User: What surface does this antibody Fv cover on its target, the thiamine biosynthesis protein ThiS from Chloroflexota?

Target: MINIILNGKEIKINKLLSVQQLLIKENLDKKMLAVAINGSIIERQDYEQTIIEEEDRIEIVRPVGGG

Starting design: VH: QITLKESGPTLVKPTQTLTLTCTFSGFSLSAISVRVSWIRQPPGKALEWLALIRFGNYRHNNPSLKSRLTVTKDTSKNQVVLTMTNMDPVDTATYYCARLNYDGSFEYWGQGTLVTVSS VL: DIQMTQSPSSLSTSVGDRVTITCRASQGDSYFFAWYQQKPGKAPKLLIYEASSLQSGVASRFSGSGSGTDFTFTISSLQPEDVATYFCQQVRKRPYTFGQGTKLEIK

Folding the sequences together gives this model.
Amino acid sequence: MINIILNGKEIKINKLLSVQQLLIKENLDKKMLAVAINGSIIERQDYEQTIIEEEDRIEIVRPVGGG
Amino acid sequence: QITLKESGPTLVKPTQTLTLTCTFSGFSLSAISVRVSWIRQPPGKALEWLALIRFGNYRHNNPSLKSRLTVTKDTSKNQVVLTMTNMDPVDTATYYCARLNYDGSFEYWGQGTLVTVSS
Amino acid sequence: DIQMTQSPSSLSTSVGDRVTITCRASQGDSYFFAWYQQKPGKAPKLLIYEASSLQSGVASRFSGSGSGTDFTFTISSLQPEDVATYFCQQVRKRPYTFGQGTKLEIK
């Protein structure tokens, strides 16, 4: 099990996940969203290759200005 | 073909600052999936993980050495640089750079460079 | 920090023998564990990742298993080229830590 912070809430995961896999797990993979890990923006094209690590702080938000 | 190569001085005097460079080929440090670590091995002893650098300014140093270590990257030169201050004879070791796989294991290693710290 | 206790520290055995090396982590699970081979003067070579998955290009006589905090590395039939030091690694939590190694020799 590894521990992450998702939108300020502690979440435990039992396997290494990409950002894309996390979005699928949270039922967010088909939404227009902004994703940041530890303050760094992750572009949609990088979701599948970006691996989430122990103690990562992840922010998933709707972009300002809608869309 | 992915390769990593460490370069820098092989002899350092106590109290001096060590600077080592890792040069990569076969992949770009600008890729967001790329994670690189520095790892050392004193002669006849266990490997010790020193630092990790990944996308953005995100980096981690081994807490036991935290204030002595600086890791930076230069994506234009495809290089990662380790700086270690206040060297001591106990820091004598072979220094490796290595690329992490997705699971956190290290498939790709440089050949290592022996750094001897002595008067 | 996760402490790694590897046993034995050295082992001398015969070609064809089964070799077993163990590693105990103070915390962990089988997903976040790797085994390496290191020959003198060379960088480590990854053999087993995710505790039990064989790395591409690695001979099938090498295997890994484990659960909880106890992990085992096995060479089913020792070959002359397997003379090396073997060590485990956890990647569950930073700082990443390695076992002290097992020096394997042929008697």

Reply: The modelled site is mostly loops, with some helix and strand, and mixes hydrophobic, polar and charged residues. All structures here are computed, and the effect of each replacement is inferred from those predictions rather than measured. Numbering runs sequentially along each chain, and the incumbent is the best design so far.

User: The starting design has no reliable pose, so its contacts are unknown. If heavy-chain R54K and F55Q in CDR-H2 were adopted, would they be worth keeping?

Reply: No, predicted binding declines with them. The variant cannot be placed reliably either, so no contacts explain the drop.

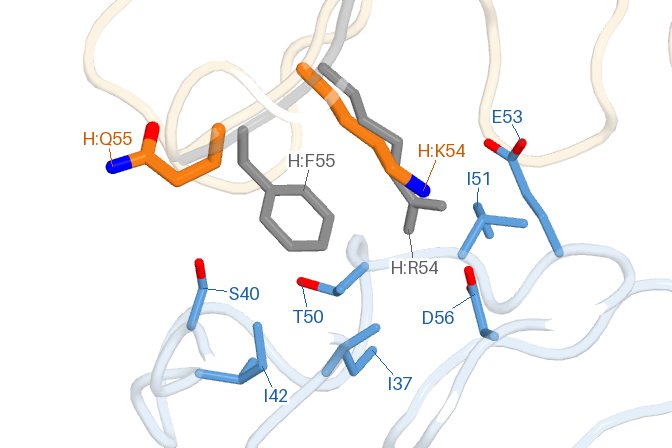
Heavy-chain R54K and F55Q, with old side chains gray, new ones orange, and target residues including I37, I42, E53 and D56 blue. Throughout, dashed lines are the polar contacts of just the one model drawn; the discussion ignores those that don't recur across predictions.

User: Would a variant with heavy-chain L52E and R54L, in the same loop, be preferred over the starting design?

Reply: No, the starting design is predicted to bind better and stays. Neither has a dependable pose, which leaves the cause open.

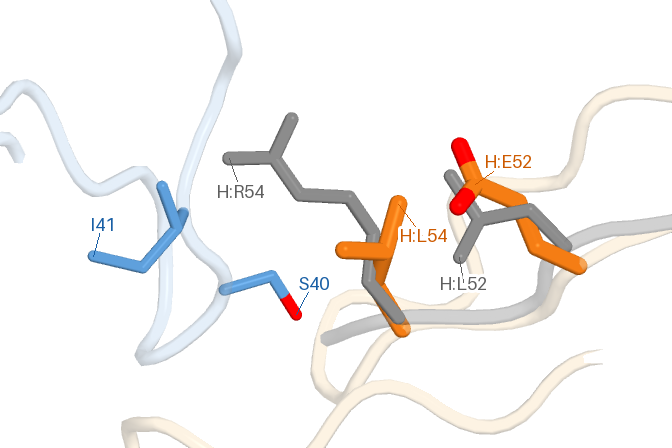
Heavy-chain L52E and R54L near target S40 and I41, with the old binder laid onto the new pose.

User: Would heavy-chain Y58N in CDR-H2 plus light-chain R92L in CDR-L3 hurt how this binder sticks?

Reply: No, they are predicted to help, and both enter the incumbent. A credible pose emerges, in which heavy-chain N58 rests against target N38 and hydrogen-bonds to it, while light-chain L92 meets target I2. Amide with amide and leucine with isoleucine are both sensible pairings, but neither replacement can take the credit alone.

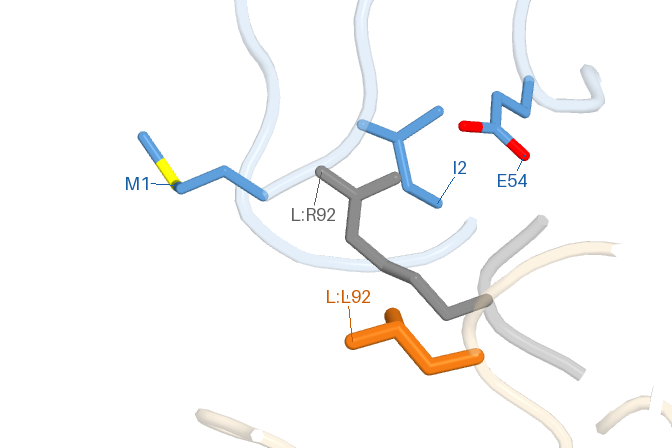
Light-chain R92L with target M1, I2 and E54.

User: Heavy-chain R54 now hydrogen-bonds to the target's I51 backbone, lies against E53 and forms a salt bridge with D56. Light-chain R94 pairs with target E53 and hydrogen-bonds to the E54 backbone. Would heavy-chain R54W with light-chain R94N be worth keeping?

Reply: No, predicted binding declines sharply, and the pose becomes uncertain. Removing positive charges from beside this acidic stretch is the likely cause, though the replacements cannot be separated here.

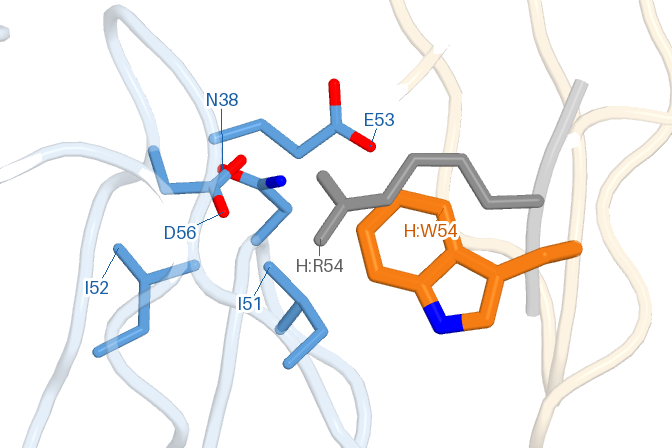
Heavy-chain R54W with target N38, I51, I52, E53 and D56.

User: Heavy-chain G56 in CDR-H2 only grazes target S40. Would G56Y be preferred over the incumbent?

Reply: No, the incumbent is expected to bind better. The variant has no trustworthy pose. Perhaps the ring finds no room, or the loop needs glycine's backbone freedom.

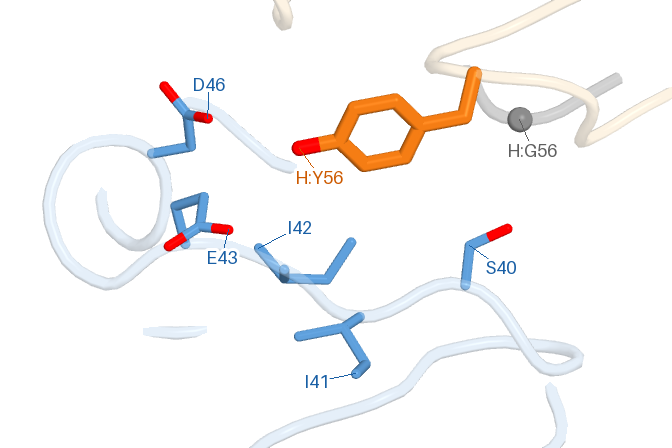
Heavy-chain G56Y with target S40, I41, I42, E43 and D46.

User: In CDR-H1, heavy-chain S33 sits against target Q49, while heavy-chain R35 contacts target I51 and forms a salt bridge with E53. Would S33D with R35S hurt?

Reply: Yes, they are predicted to hurt badly, leaving no clear placement. Together they remove a positive charge and add a negative one, which probably suits this acidic surface poorly.

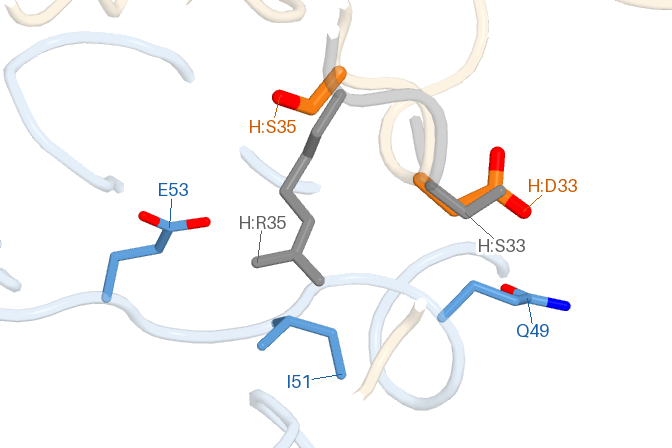
Heavy-chain S33D and R35S with target Q49, I51 and E53, the variant laid onto the earlier design's pose.

User: Heavy-chain Y102 in CDR-H3 just brushes target L16 and I51. If Y102R were adopted, would it be worth keeping?

Reply: Yes, predicted binding improves, and it joins the incumbent. Heavy-chain R102 settles against target I51. Arginine's flexible stem can make hydrophobic contact, and it may reach the isoleucine more easily than a rigid ring does.

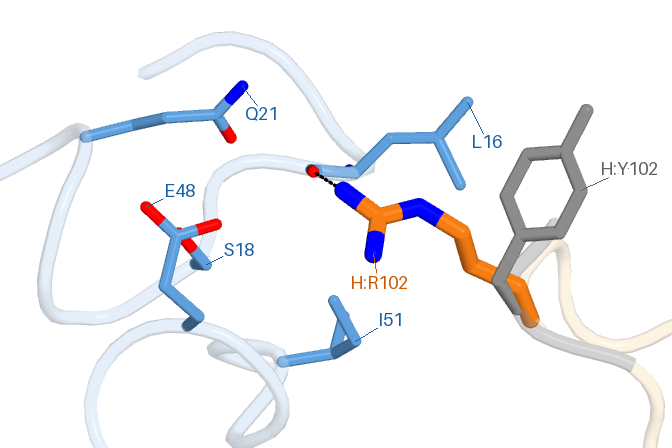
Heavy-chain Y102R with target L16, S18, Q21, E48 and I51.

User: Heavy-chain S33 still touches target Q49, and heavy-chain F55 nestles among target I37, S40, I42 and T50. Would S33N with F55Q be preferred over the incumbent?

Reply: No, the incumbent is predicted to bind far better. The variant cannot be positioned with confidence. Polar glutamine is probably a poor substitute for a ring lying on isoleucines, although S33N may contribute.

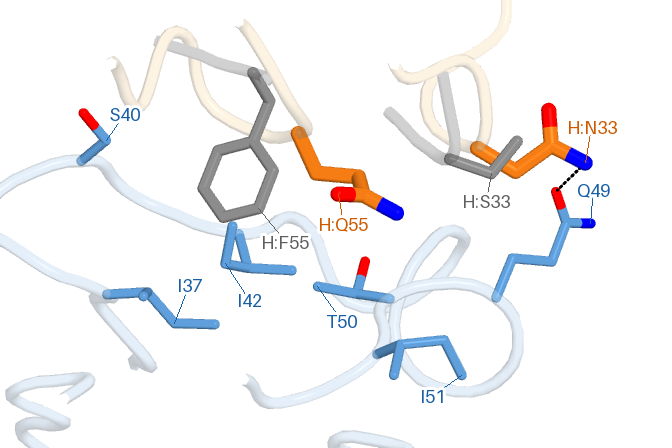
Heavy-chain S33N and F55Q with target I37, S40, I42, Q49 and T50.

User: Heavy-chain H60 in CDR-H2 makes no consistent contact with the target. Would H60R hurt how the binder sticks?

Reply: No, the prediction shows no real effect, so the incumbent keeps histidine. Heavy-chain R60 forms a salt bridge with target D56 and light-chain R94 gains one with target E55, while heavy-chain I32 loses contact with target T50. These changes may cancel, or the added charge pairs may be worth little in water.

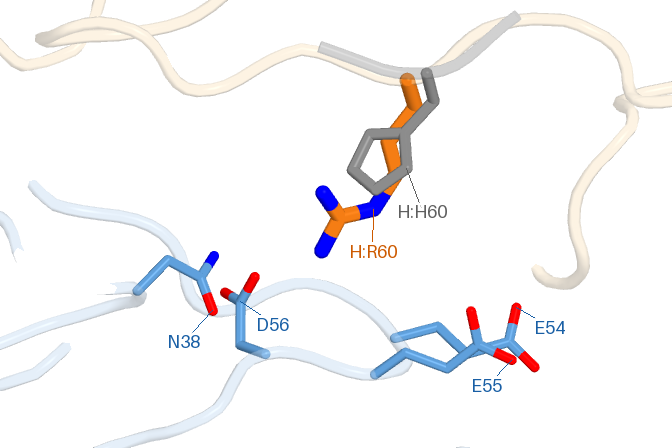
Heavy-chain H60R with target N38, E54, E55 and D56.

User: Heavy-chain R35 lies against target E53 and pairs with its charge. Would R35H alone be worth keeping?

Reply: No, computed binding falls steeply, and no reliable pose remains. Histidine is shorter and mostly neutral, so it probably cannot sustain the salt bridge.

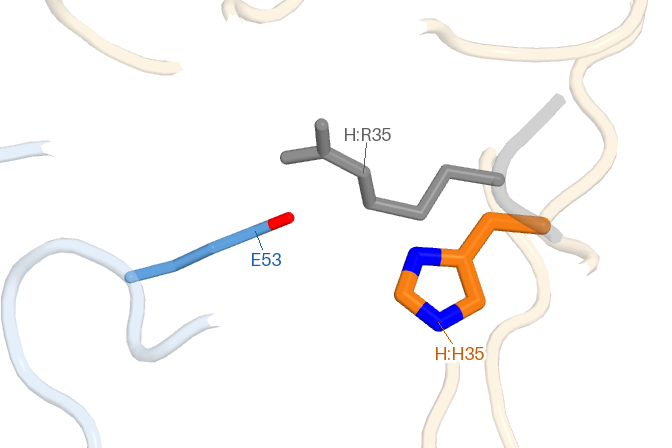
Heavy-chain R35H with target E53.

User: At that same contact with target E53, would heavy-chain R35N be preferred over the incumbent?

Reply: No, the incumbent is expected to bind much better, and the variant's placement is unresolved. Asparagine can donate hydrogen bonds, but like serine and histidine it lacks arginine's reach and dependable charge, which this position appears to need.

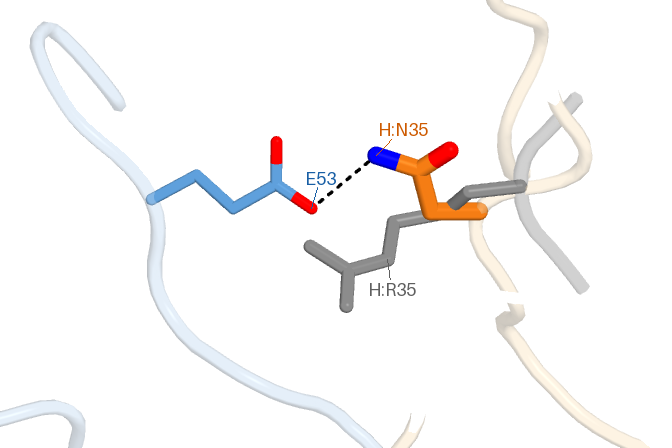
Heavy-chain R35N with target E53.

User: In the incumbent, heavy-chain R54 forms salt bridges with target E53 and D56 and hydrogen-bonds to the I51 backbone. Would R54I hurt?

Reply: Yes, it is predicted to hurt severely, with no convincing pose. Isoleucine's side chain offers neither a charge nor a hydrogen-bond donor. Lysine, leucine and tryptophan also appear here in losing variants, though always alongside another replacement, so the evidence suggests a preference for arginine without settling whether charge alone would do.

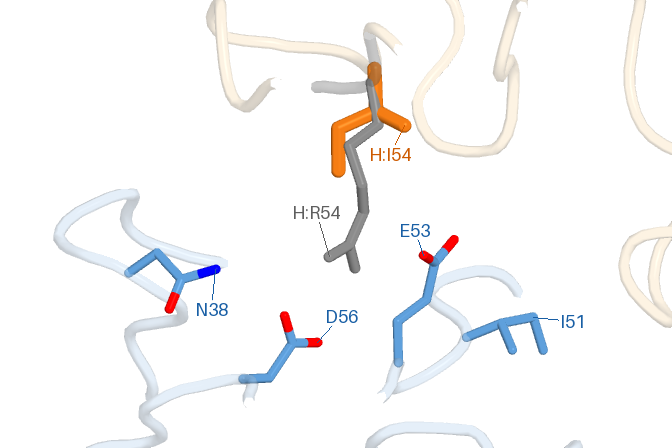
Heavy-chain R54I with target N38, I51, E53 and D56, the variant laid onto the earlier design's pose.

User: Heavy-chain D103 in CDR-H3 makes glancing contact with target L16. If D103E were adopted, would it be worth keeping?

Reply: Yes, modelled binding improves, and it is carried forward. Heavy-chain E103 still only skims target L16. Meanwhile heavy-chain R54 loses its salt bridge with target E53, and heavy-chain N58 loses its packing against target N38. The contacts do not explain this gain.

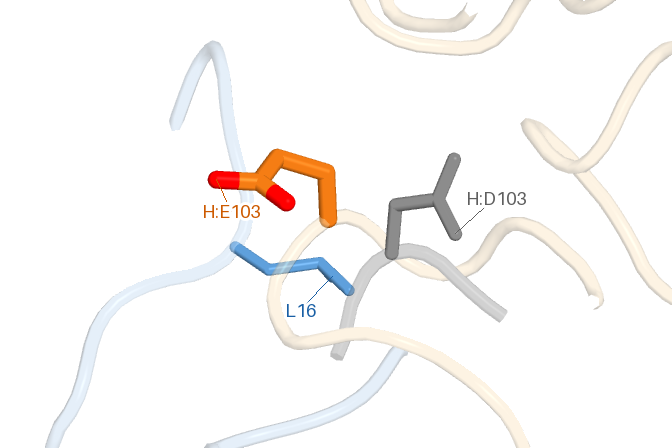
Heavy-chain D103E with target L16.

User: Heavy-chain F55 covers target I37, I42 and T50. Heavy-chain R102 touches target I51 and now also holds target E48 through a salt bridge and a hydrogen bond to its backbone. Would F55Y with R102H be preferred?

Reply: No, the incumbent is predicted to bind far better. Heavy-chain Y55 keeps the same neighbours, while heavy-chain H102 retains target I51 but loses E48. Heavy-chain R54 regains its bridge to target E53, and heavy-chain N58 its packing with target N38. Losing the hold on target E48 is a plausible cause, but a cost from tyrosine's hydroxyl cannot be excluded.

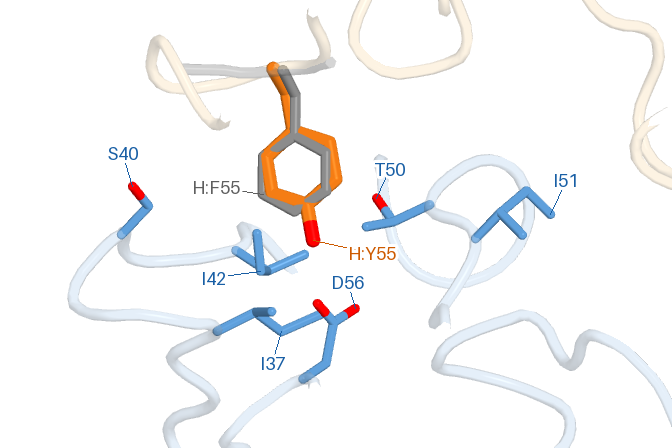
Heavy-chain F55Y with target I37, S40, I42 and T50.

User: Light-chain D29 in CDR-L1 hydrogen-bonds to the backbone of target M1. Would D29W hurt how the binder sticks?

Reply: Yes, it is predicted to hurt, so aspartate stays. Light-chain W29 leans on target N14 instead, and that contact apparently does not repay the lost hydrogen bond at the target's amino terminus.

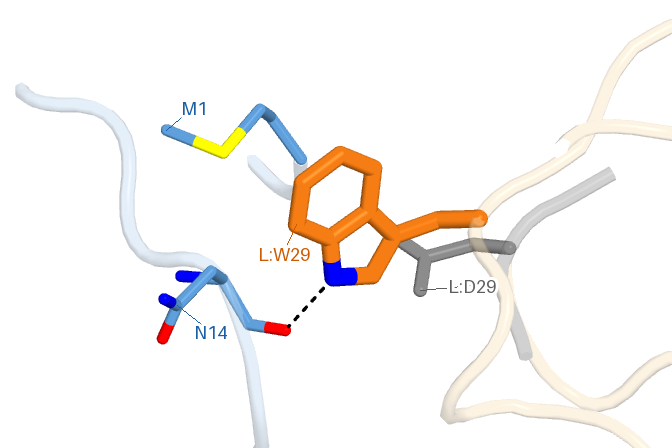
Light-chain D29W with target M1 and N14.

User: Which design comes out best overall?

Reply: The one carrying heavy-chain Y58N, Y102R and D103E with light-chain R92L. Its predicted binding is far better than the starting design's, though the modelled interface is only moderately confident and real binding is unknown.

Final design: VH: QITLKESGPTLVKPTQTLTLTCTFSGFSLSAISVRVSWIRQPPGKALEWLALIRFGNNRHNNPSLKSRLTVTKDTSKNQVVLTMTNMDPVDTATYYCARLNREGSFEYWGQGTLVTVSS VL: DIQMTQSPSSLSTSVGDRVTITCRASQGDSYFFAWYQQKPGKAPKLLIYEASSLQSGVASRFSGSGSGTDFTFTISSLQPEDVATYFCQQVLKRPYTFGQGTKLEIK

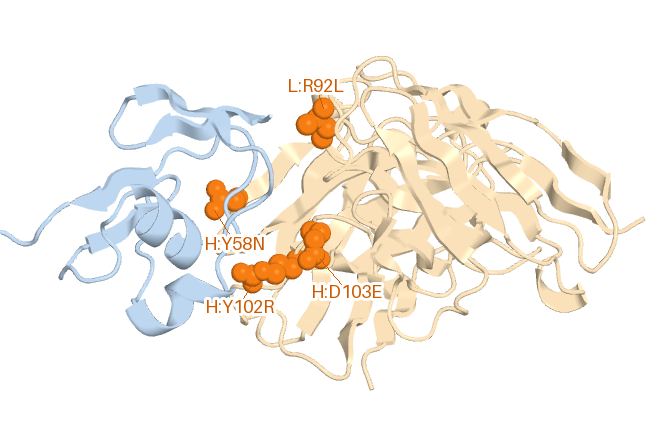
The whole final complex, with the target pale blue, the binder pale orange, and side chains that differ from the start as orange spheres.

User: What does this target want from a binder?

Reply: The predictions favor long, positive side chains facing its acidic residues. The clearest cases, each supported by replacements made alone, are heavy-chain R35 at target E53 and heavy-chain R54 at target D56 and the I51 backbone. Arginine is also favored over tyrosine at heavy-chain 102, beside target E48 and I51. Light-chain R94 engages target E53 and E54, though its contribution is not isolated.

Around these charges, the favored model puts hydrophobic side chains on hydrophobic patches: heavy-chain F55 on target I37 and I42, light-chain L92 on target I2, and the untested light-chain F32 across target I2 and L16. Small polar residues supply hydrogen bonds, from heavy-chain N58 to target N38 and from light-chain D29 to target M1. Glutamate is preferred to aspartate at heavy-chain 103 for unclear reasons.

The predictions argue against shortening or neutralizing the central arginines, and against bulky rings at heavy-chain 56 or light-chain 29. They also give no automatic reward for extra salt bridges, as heavy-chain H60R shows.